# Reading a Nanobody Interface on an XRE-Family Regulator

## The starting design and how it sits

The target is a DNA-binding transcriptional regulator from Flavobacteriaceae with an XRE-family helix-turn-helix domain, and the sequence shown may be only one domain of it. Proteins of this family typically use the helix-turn-helix to bind DNA.

Target sequence: MFFVDFCSMSRTRKNPIPEIVVLFGKRIKELRLERKMSQMDVGAALGIDRENIRKYEKGLQEPKLSTIIKFAELFEVDFEKLVSNS

The binder is a nanobody, a single antibody domain that meets its target mainly through three loops, CDR1, CDR2 and CDR3. Residues are numbered sequentially along each chain, not by an antibody numbering scheme.

Starting binder sequence: QVQLAESGGGLVQAGGSLRLSCAASGRDFDDVSMGWFRQAPGKERDFVAGILIRFGGTYYADSVKGRFTITRDNYKNTLYLQMDSLKPEDTAVYYCKGRVGDRLTGERYTVWGQGTLVTVSS

Predicted complex (target, then binder):
Amino acid sequence: MFFVDFCSMSRTRKNPIPEIVVLFGKRIKELRLERKMSQMDVGAALGIDRENIRKYEKGLQEPKLSTIIKFAELFEVDFEKLVSNS
Amino acid sequence: QVQLAESGGGLVQAGGSLRLSCAASGRDFDDVSMGWFRQAPGKERDFVAGILIRFGGTYYADSVKGRFTITRDNYKNTLYLQMDSLKPEDTAVYYCKGRVGDRLTGERYTVWGQGTLVTVSS
């Protein structure tokens, strides 16, 4: 039997989270782990609280454009890598 | 073409301090980020500290947090690493790294300095 933790759903959105926000979160998590950085390390570098890094990675918060640019510069990737399907 | 030149290495007693400098030269480029790496004999080059030029954010390897401080003087186009409370395990060749954009082509690329030796004696 597949179990899913529903705690976040009991407190959650009226609207579904856009797929691109979820994909962005997966991409920045992959990039962070490749560089062996903690969420705290990323937060310190970008001036973003660690809890917000966690939310971005889980697709629970849509990043501002300026936030996406900060991630692109930190991870040394083109902006398009973070916001496209390729 | 961008060139990086490190200086400030030398021999220091454990507990002492050193300040490394990295002068950047070249024209028609924009800096995106800069950082310091180090390589002990027989080991791979390890990350030490980085700075995002436009946002000013800094980040450090766990082994140097609280002891090392990265800063940049935009006016002099120079990156610094202040190294306090030095330990023998900090002994390494220290390299300056830049991630730069070519203003004419928009291409981004990585530049390394030649390295400066830091030796920390017990």

Every structure and every binding result described here was computed; none was measured at the bench.

In the modelled complex, the nanobody sat on a mostly helical surface of the target. CDR2 supplied much of the contact. Binder L52 rested against target L74, while binder Y59 reached M37, A45 and L74, the greasiest part of the site. Binder F55 lay over the target's K70 and E73, and binder R54 formed a salt bridge with E73.

Along one edge the target is acidic, with E73 and E76 close together. Binder V32 in CDR1 touched E73, and its neighbour S33 hydrogen-bonded to E76. From CDR3, binder K97 made a salt bridge with E76, and R99 packed against the same residue. At the far side, two framework residues of the binder met the target's D41: K65 in a favorable salt bridge, and D62 as a nearby like charge.

## S33 and L52, beside E73, L74 and E76

The first round made the substitution S33->K in CDR1. It outperformed the starting design in silico and became the best design so far. The original serine is small and offered one hydrogen bond to the target's E76. K33 made a salt bridge with E76, packed on both L74 and E76, and hydrogen-bonded through its side chain to the backbone of L74. A likely reason is that a long, positively charged side chain suits this acidic edge better than a short neutral one.

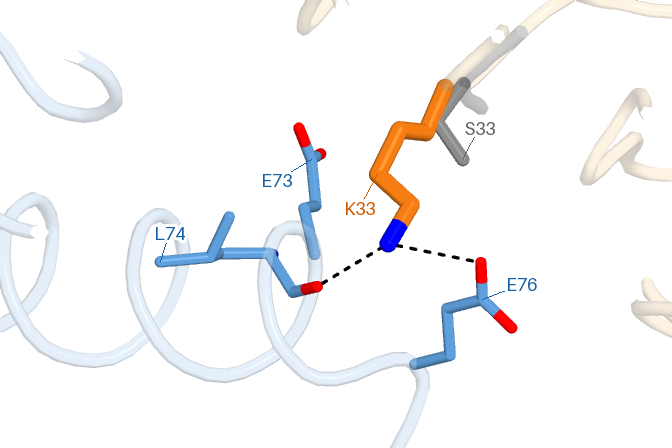
Close-up of the binder substitution S33->K, with target residues E73, L74 and E76. Here and below, any dashes link polar atoms that lie close in one sampled model; the text goes by what most predictions agree on, which may be fewer bonds.

The next round turned to CDR2 with L52->K. This variant underperformed the best design so far by a wide margin in silico. L52 had packed on the target's E73 and L74, whereas the model could not place the lysine variant reliably, so there were no new contacts to read. The probable cost was the loss of a greasy side chain beside L74; having E73 close by did not make a positive charge welcome here.

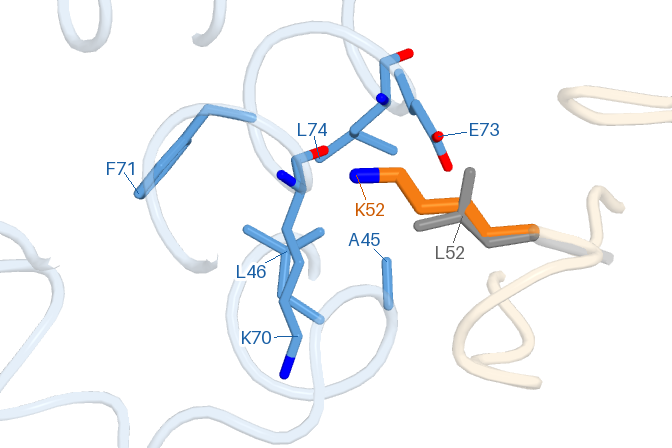
Close-up of the binder substitution L52->K, laid onto the earlier design's pose, with target residues A45, L46, K70, F71, E73 and L74.

## Along CDR2, from M37 to K70

Y59, at the greasy end of CDR2, was then changed by Y59->H. The result was level with the best design so far in silico, which was left as it stood. Tyrosine had touched the target's M37, A45 and L74; histidine kept M37 and L74 but not A45. Histidine is also a flat ring, which may be why it could stand in for tyrosine.

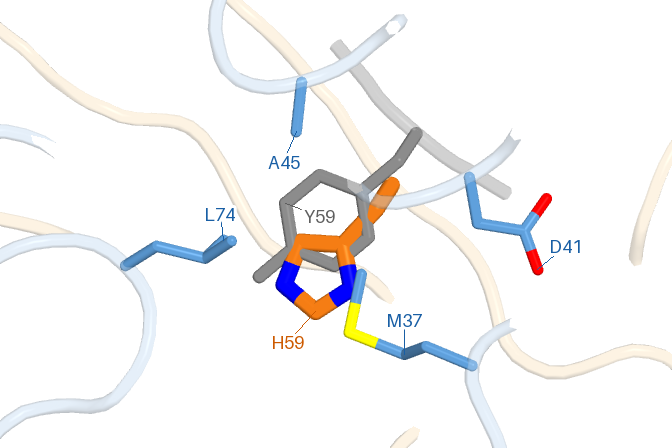
Close-up of the binder substitution Y59->H, with target residues M37, D41, A45 and L74.

Two neighbouring CDR2 residues changed together in the following round, G57->W and T58->W. The pair fell far short of the best design so far in silico. Both original residues had made only marginal contact with the target's A44 and A45, and no dependable pose emerged for the double variant. Two large rings may simply have been too bulky for a place where the binder runs close to small alanines, though the round cannot say which tryptophan did more harm.

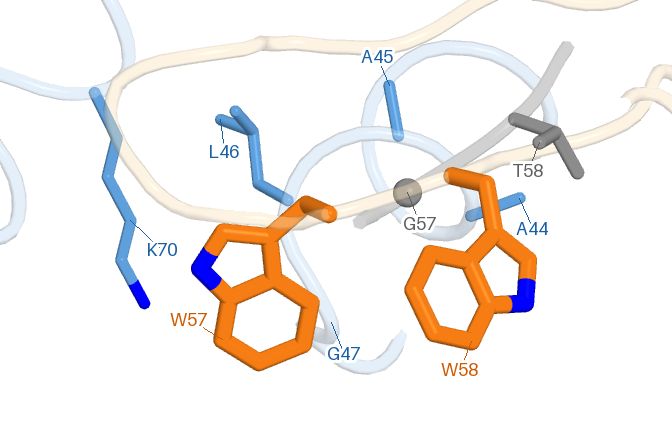
Close-up of the binder substitutions G57->W and T58->W, with target residues A44, A45, L46, G47 and K70.

Another paired round combined V32->G in CDR1 with F55->Y in CDR2. Together they underperformed the best design so far in silico. V32 had packed on the target's E73, and glycine kept only a trace of that contact. Y55 still packed on K70, just as F55 had. Binder D31 also came near E73, placing two negative charges close to each other. Losing the valine side chain is a plausible cause, but the two substitutions were not separated.

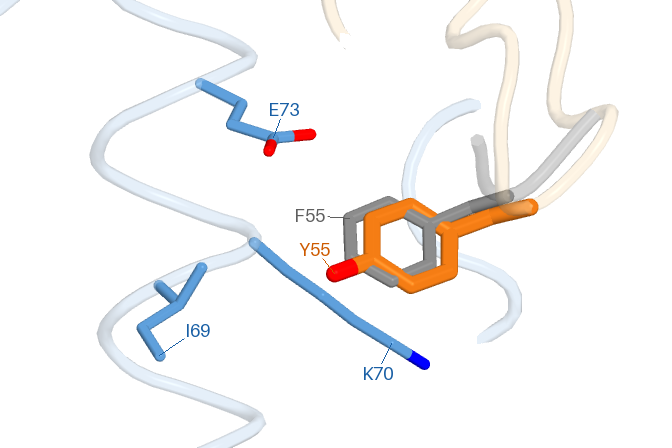
Close-up of the binder substitution F55->Y, with target residues I69, K70 and E73.

Y59 came up again, this time as Y59->M. In silico it neither gained nor lost noticeably against the best design so far, which therefore stayed in place. Methionine kept the packing on the target's A45 and L74 and gave up the contact with M37. Its long, greasy side chain probably made up for the missing ring.

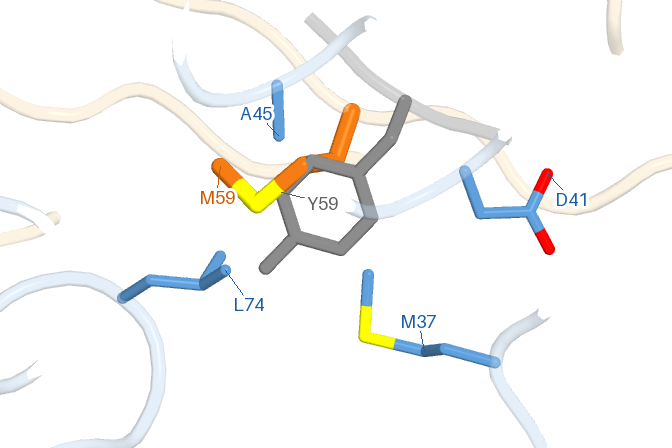
Close-up of the binder substitution Y59->M, with target residues M37, D41, A45 and L74.

G57 was next changed alone, by G57->S, and the variant underperformed the best design so far in silico. This happened even though the serine side chain gained a hydrogen bond to the backbone of the target's A45, where glycine had made hardly any contact. One added bond evidently did not secure a better prediction. Glycine has no side chain, and perhaps even a small one is unwelcome at this point in the loop.

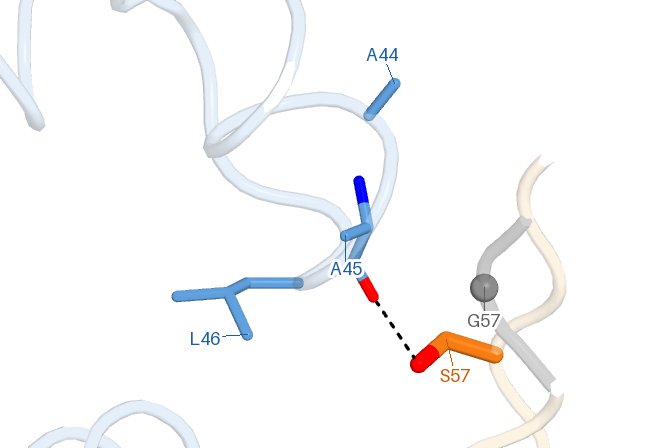
Close-up of the binder substitution G57->S, with target residues A44, A45 and L46.

The round after that replaced a charged CDR2 residue, R54->I. It too underperformed the best design so far in silico. R54 had held a salt bridge with the target's E73, and I54 found no lasting partner on the target. An uncharged, greasy side chain cannot replace that charge pairing, which probably accounts for the drop.

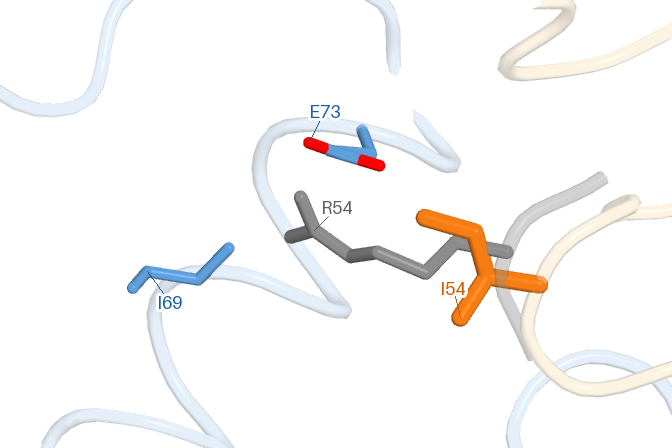
Close-up of the binder substitution R54->I, with target residues I69 and E73.

F55->K and Y59->I were then made together. This pair trailed the best design so far by a large margin in silico. Before the change, F55 had packed on the target's K70, and Y59 had covered M37, A45 and L74. The model gave no trustworthy placement for the variant. Putting a lysine where the binder faces K70 sets like charges against each other, a likely problem, but the share due to Y59->I remains unknown.

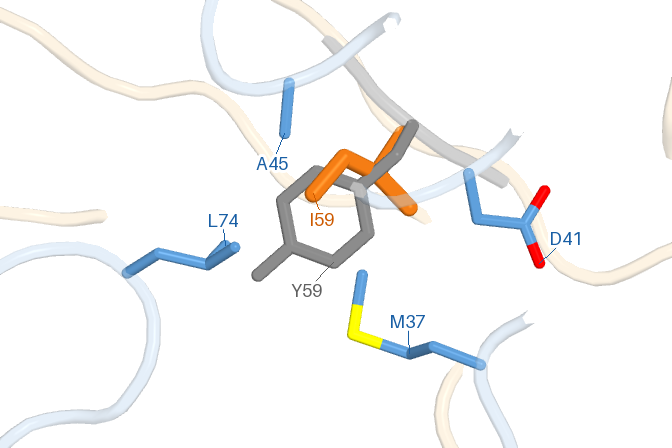
Close-up of the binder substitution Y59->I, laid onto the earlier design's pose, with target residues M37, D41, A45 and L74.

## R99 beside E76, and CDR2 at Y59 and F55

In CDR3, the substitution was R99->K, which preserves the positive charge. Even so, it underperformed the best design so far in silico. Arginine had packed against the target's E76, and lysine did the same. The listed contacts therefore do not explain the loss.

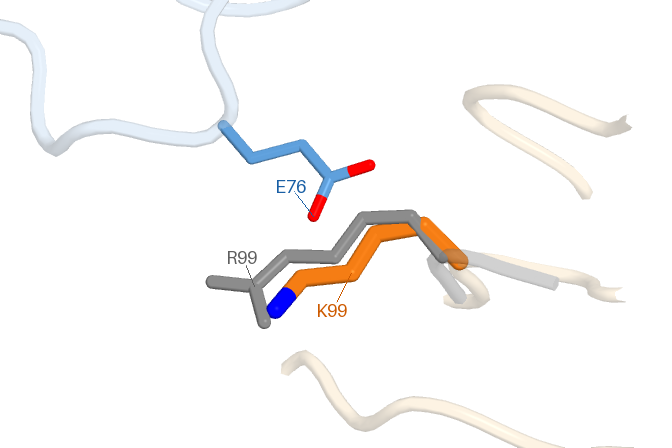
Close-up of the binder substitution R99->K, with target residue E76.

Back in CDR2, Y59->K was tried by itself. It underperformed the best design so far heavily in silico. The tyrosine's packing on the target's M37, A45 and L74 could not be compared with anything, because the lysine variant had no reliable pose. A charged side chain is a poor match for such greasy neighbours, which is the simplest inference.

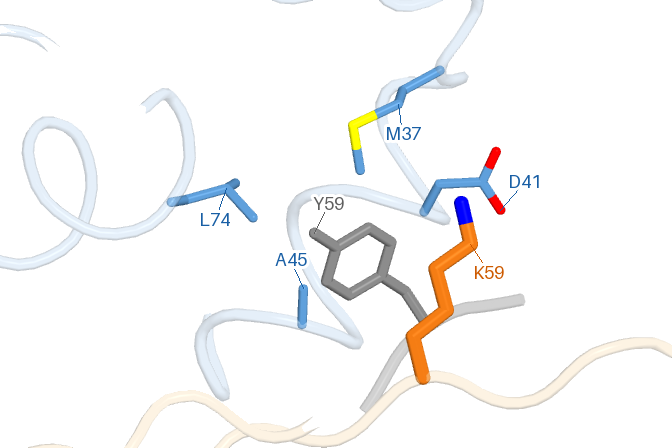
Close-up of the binder substitution Y59->K, with target residues M37, D41, A45 and L74.

F55->P followed, also as a single substitution. The shortfall against the best design so far was again large in silico. F55 had packed on the target's K70; with proline in its place, the modelled complex lost its definition. Proline lacks the aromatic ring and also stiffens the backbone, and either could have contributed.

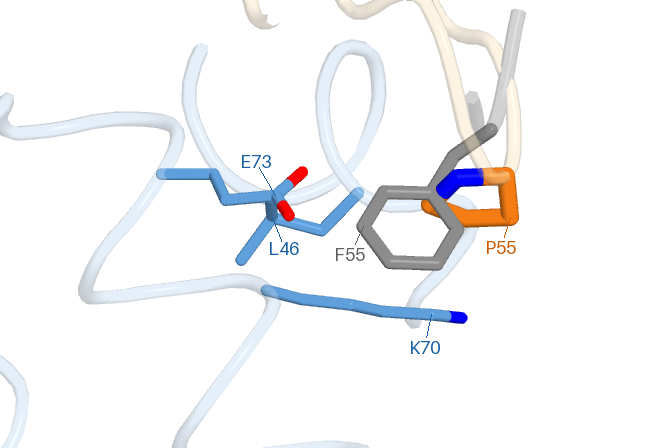
Close-up of the binder substitution F55->P, laid onto the earlier design's pose, with target residues L46, K70 and E73.

## Position 33, and its surroundings at Y59, R54 and R99

Position 33 in CDR1, by now a lysine, was changed by K33->H. The variant outperformed its parent in silico and took over as the best design so far. K33 had made a salt bridge with the target's E76 and a hydrogen bond to the backbone of L74. H33 exchanged the salt bridge for a hydrogen bond to E76, still packed on L74 and E76, and used its side chain to hydrogen-bond to the backbone of both E73 and L74. The extra hydrogen bonding may have more than repaid the lost salt bridge.

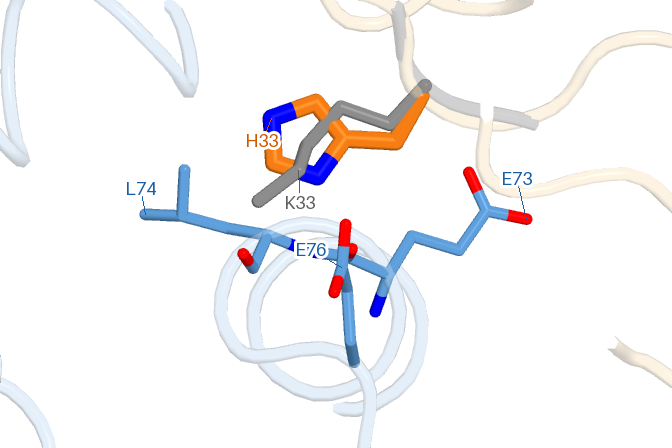
Close-up of the binder substitution K33->H, with target residues E73, L74 and E76.

With H33 in place, Y59->V was tested in CDR2. It dropped far below the best design so far in silico. Y59 was still packing on the target's M37, A45 and L74, and no confident arrangement was found once valine replaced it. Valine is greasy but much smaller than tyrosine, histidine or methionine, so it probably cannot fill the same space.

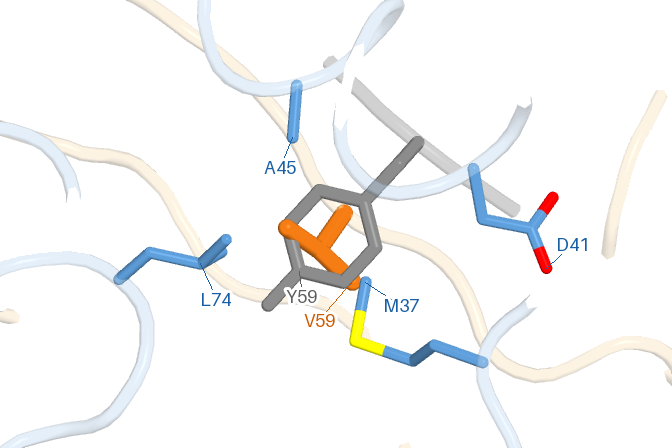
Close-up of the binder substitution Y59->V, with target residues M37, D41, A45 and L74.

H33->R then brought a full positive charge back to position 33. This substitution left the variant well behind the best design so far in silico. H33 had bonded to the backbone of the target's E73 and L74 and to the side chain of E76, while the arginine variant gave no firm pose. Charge alone cannot be the explanation, since K33 had done well in an earlier round, and without contacts to inspect the cause stays open.

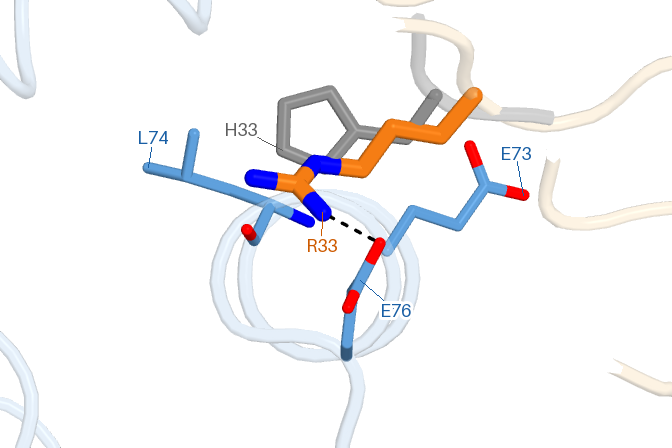
Close-up of the binder substitution H33->R, with target residues E73, L74 and E76.

A further pair joined CDR2 and CDR3: R54->N with R99->Y. In silico the result was on a par with the best design so far, which was retained. N54 replaced the salt bridge to the target's E73 with a hydrogen bond, and Y99 packed on E76 as R99 had. Keeping a polar partner for E73 may have limited the cost of losing the charge, although an effect of one substitution could have hidden an opposite effect of the other.

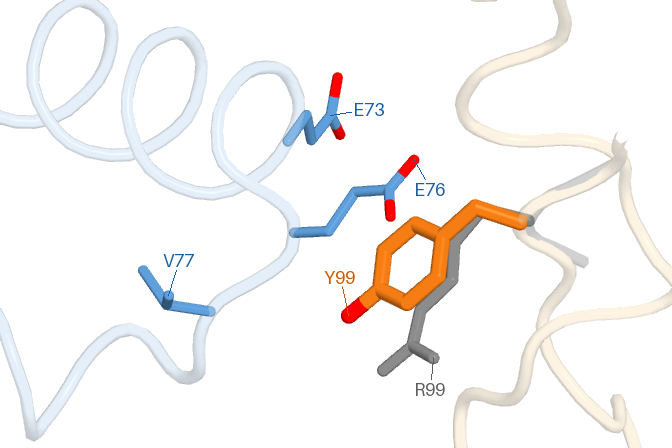
Close-up of the binder substitution R99->Y, with target residues E73, E76 and V77.

## CDR2 over K70 and E73, with CDR1 and CDR3 alongside

G57 was revisited with an acidic side chain, G57->D. Against the best design so far, the variant underperformed severely in silico. It did gain a salt bridge between D57 and the target's K70, and binder F55 picked up contacts with I69 and E73. Elsewhere, binder H33 lost its hydrogen bond to the backbone of L74, Y59 lost M37, and K65 lost its salt bridge with D41. The new charge pair seems to have come at the expense of several established contacts.

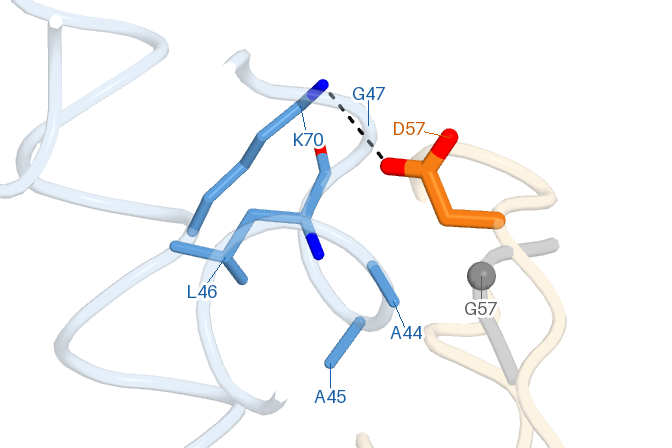
Close-up of the binder substitution G57->D, with target residues A44, A45, L46, G47 and K70.

H33->R returned in company with R54->H. The pair was far weaker than the best design so far in silico. The hydrogen bonds of H33 and the salt bridge from R54 to the target's E73 had no readable successors, as the pose was again unreliable. H33->R had already failed by itself to a similar degree, so this round says little about R54->H.

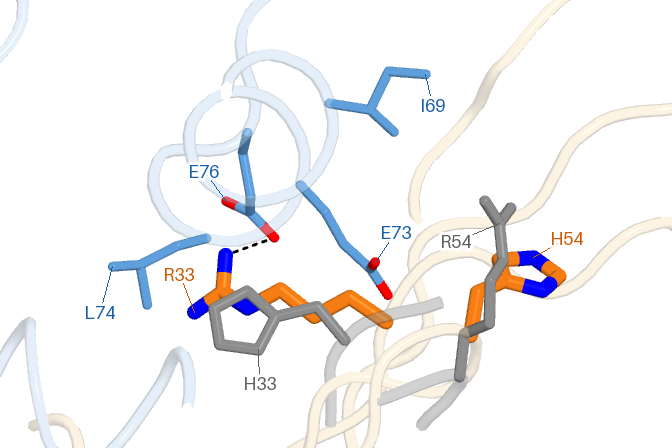
Close-up of the binder substitutions H33->R and R54->H, with target residues I69, E73, L74 and E76.

Another round paired F55->W in CDR2 with R99->Y in CDR3. Together they outperformed the previous leader in silico, and the double variant became the best design so far. W55 kept the packing on the target's K70 and added a hydrogen bond to E73. Y99 packed on E76, as R99 had. A larger aromatic ring that can also hydrogen-bond fits a site offering both K70 and E73, but the share owed to each substitution was not isolated.

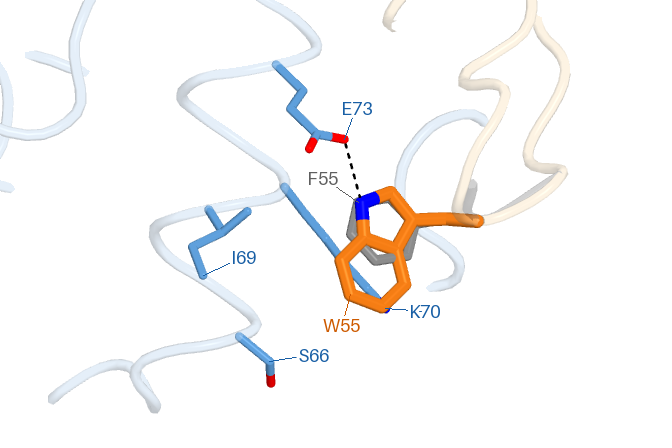
Close-up of the binder substitution F55->W, with target residues S66, I69, K70 and E73.

## The final design

That last double variant was the overall best. It differs from the starting design at three positions, S33->H, F55->W and R99->Y, and it outperformed the start by a large margin in silico. The model was confident of its interface, though whether the protein really binds is unknown.

Final binder sequence: QVQLAESGGGLVQAGGSLRLSCAASGRDFDDVHMGWFRQAPGKERDFVAGILIRWGGTYYADSVKGRFTITRDNYKNTLYLQMDSLKPEDTAVYYCKGYVGDRLTGERYTVWGQGTLVTVSS

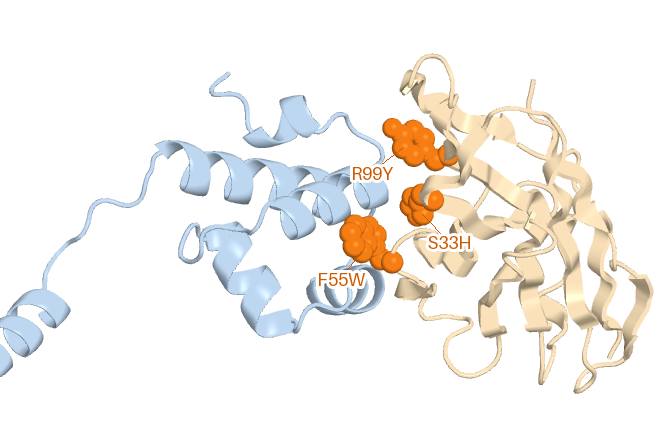
The whole final complex, with the target in pale blue, the binder in pale orange, and the side chains that differ from the start as orange spheres.

## What this target wants from a binder

The predictions favor a binder that answers two kinds of surface at once: a greasy patch around the target's M37, A45 and L74, and an acidic edge at E73 and E76.

For the greasy patch, binder position 59 needs a side chain with some size. Tyrosine, histidine and methionine performed alike, whereas valine and lysine did badly; isoleucine was seen only alongside another substitution. Leucine at 52 is best kept, since lysine there was strongly disfavored.

On the acidic edge, position 33 rewards a side chain that can engage E76 and the nearby backbone. Histidine was predicted to be better than lysine, and lysine better than serine, but arginine fared poorly, so positive charge is not a sufficient rule. At position 54, a polar partner for E73 looks useful: isoleucine cost performance, and asparagine held level, though only in a pair. K97 also pairs with E76 in the model, but it was never varied.

Over K70, position 55 favors an aromatic side chain. Proline was a poor choice, and lysine did badly in a pair. Tryptophan appeared in the best design, but always with Y99, so its own contribution is unproven. Tyrosine at 99 likewise was seen only in pairs, one level and one better, while lysine there was worse than arginine.

Finally, glycine at 57 should be left alone. Serine and aspartate were both predicted to be worse despite gaining contacts, and tryptophan failed in a pair. That is perhaps the broadest lesson here: a new bond helps only if the rest of the interface can stay where it is.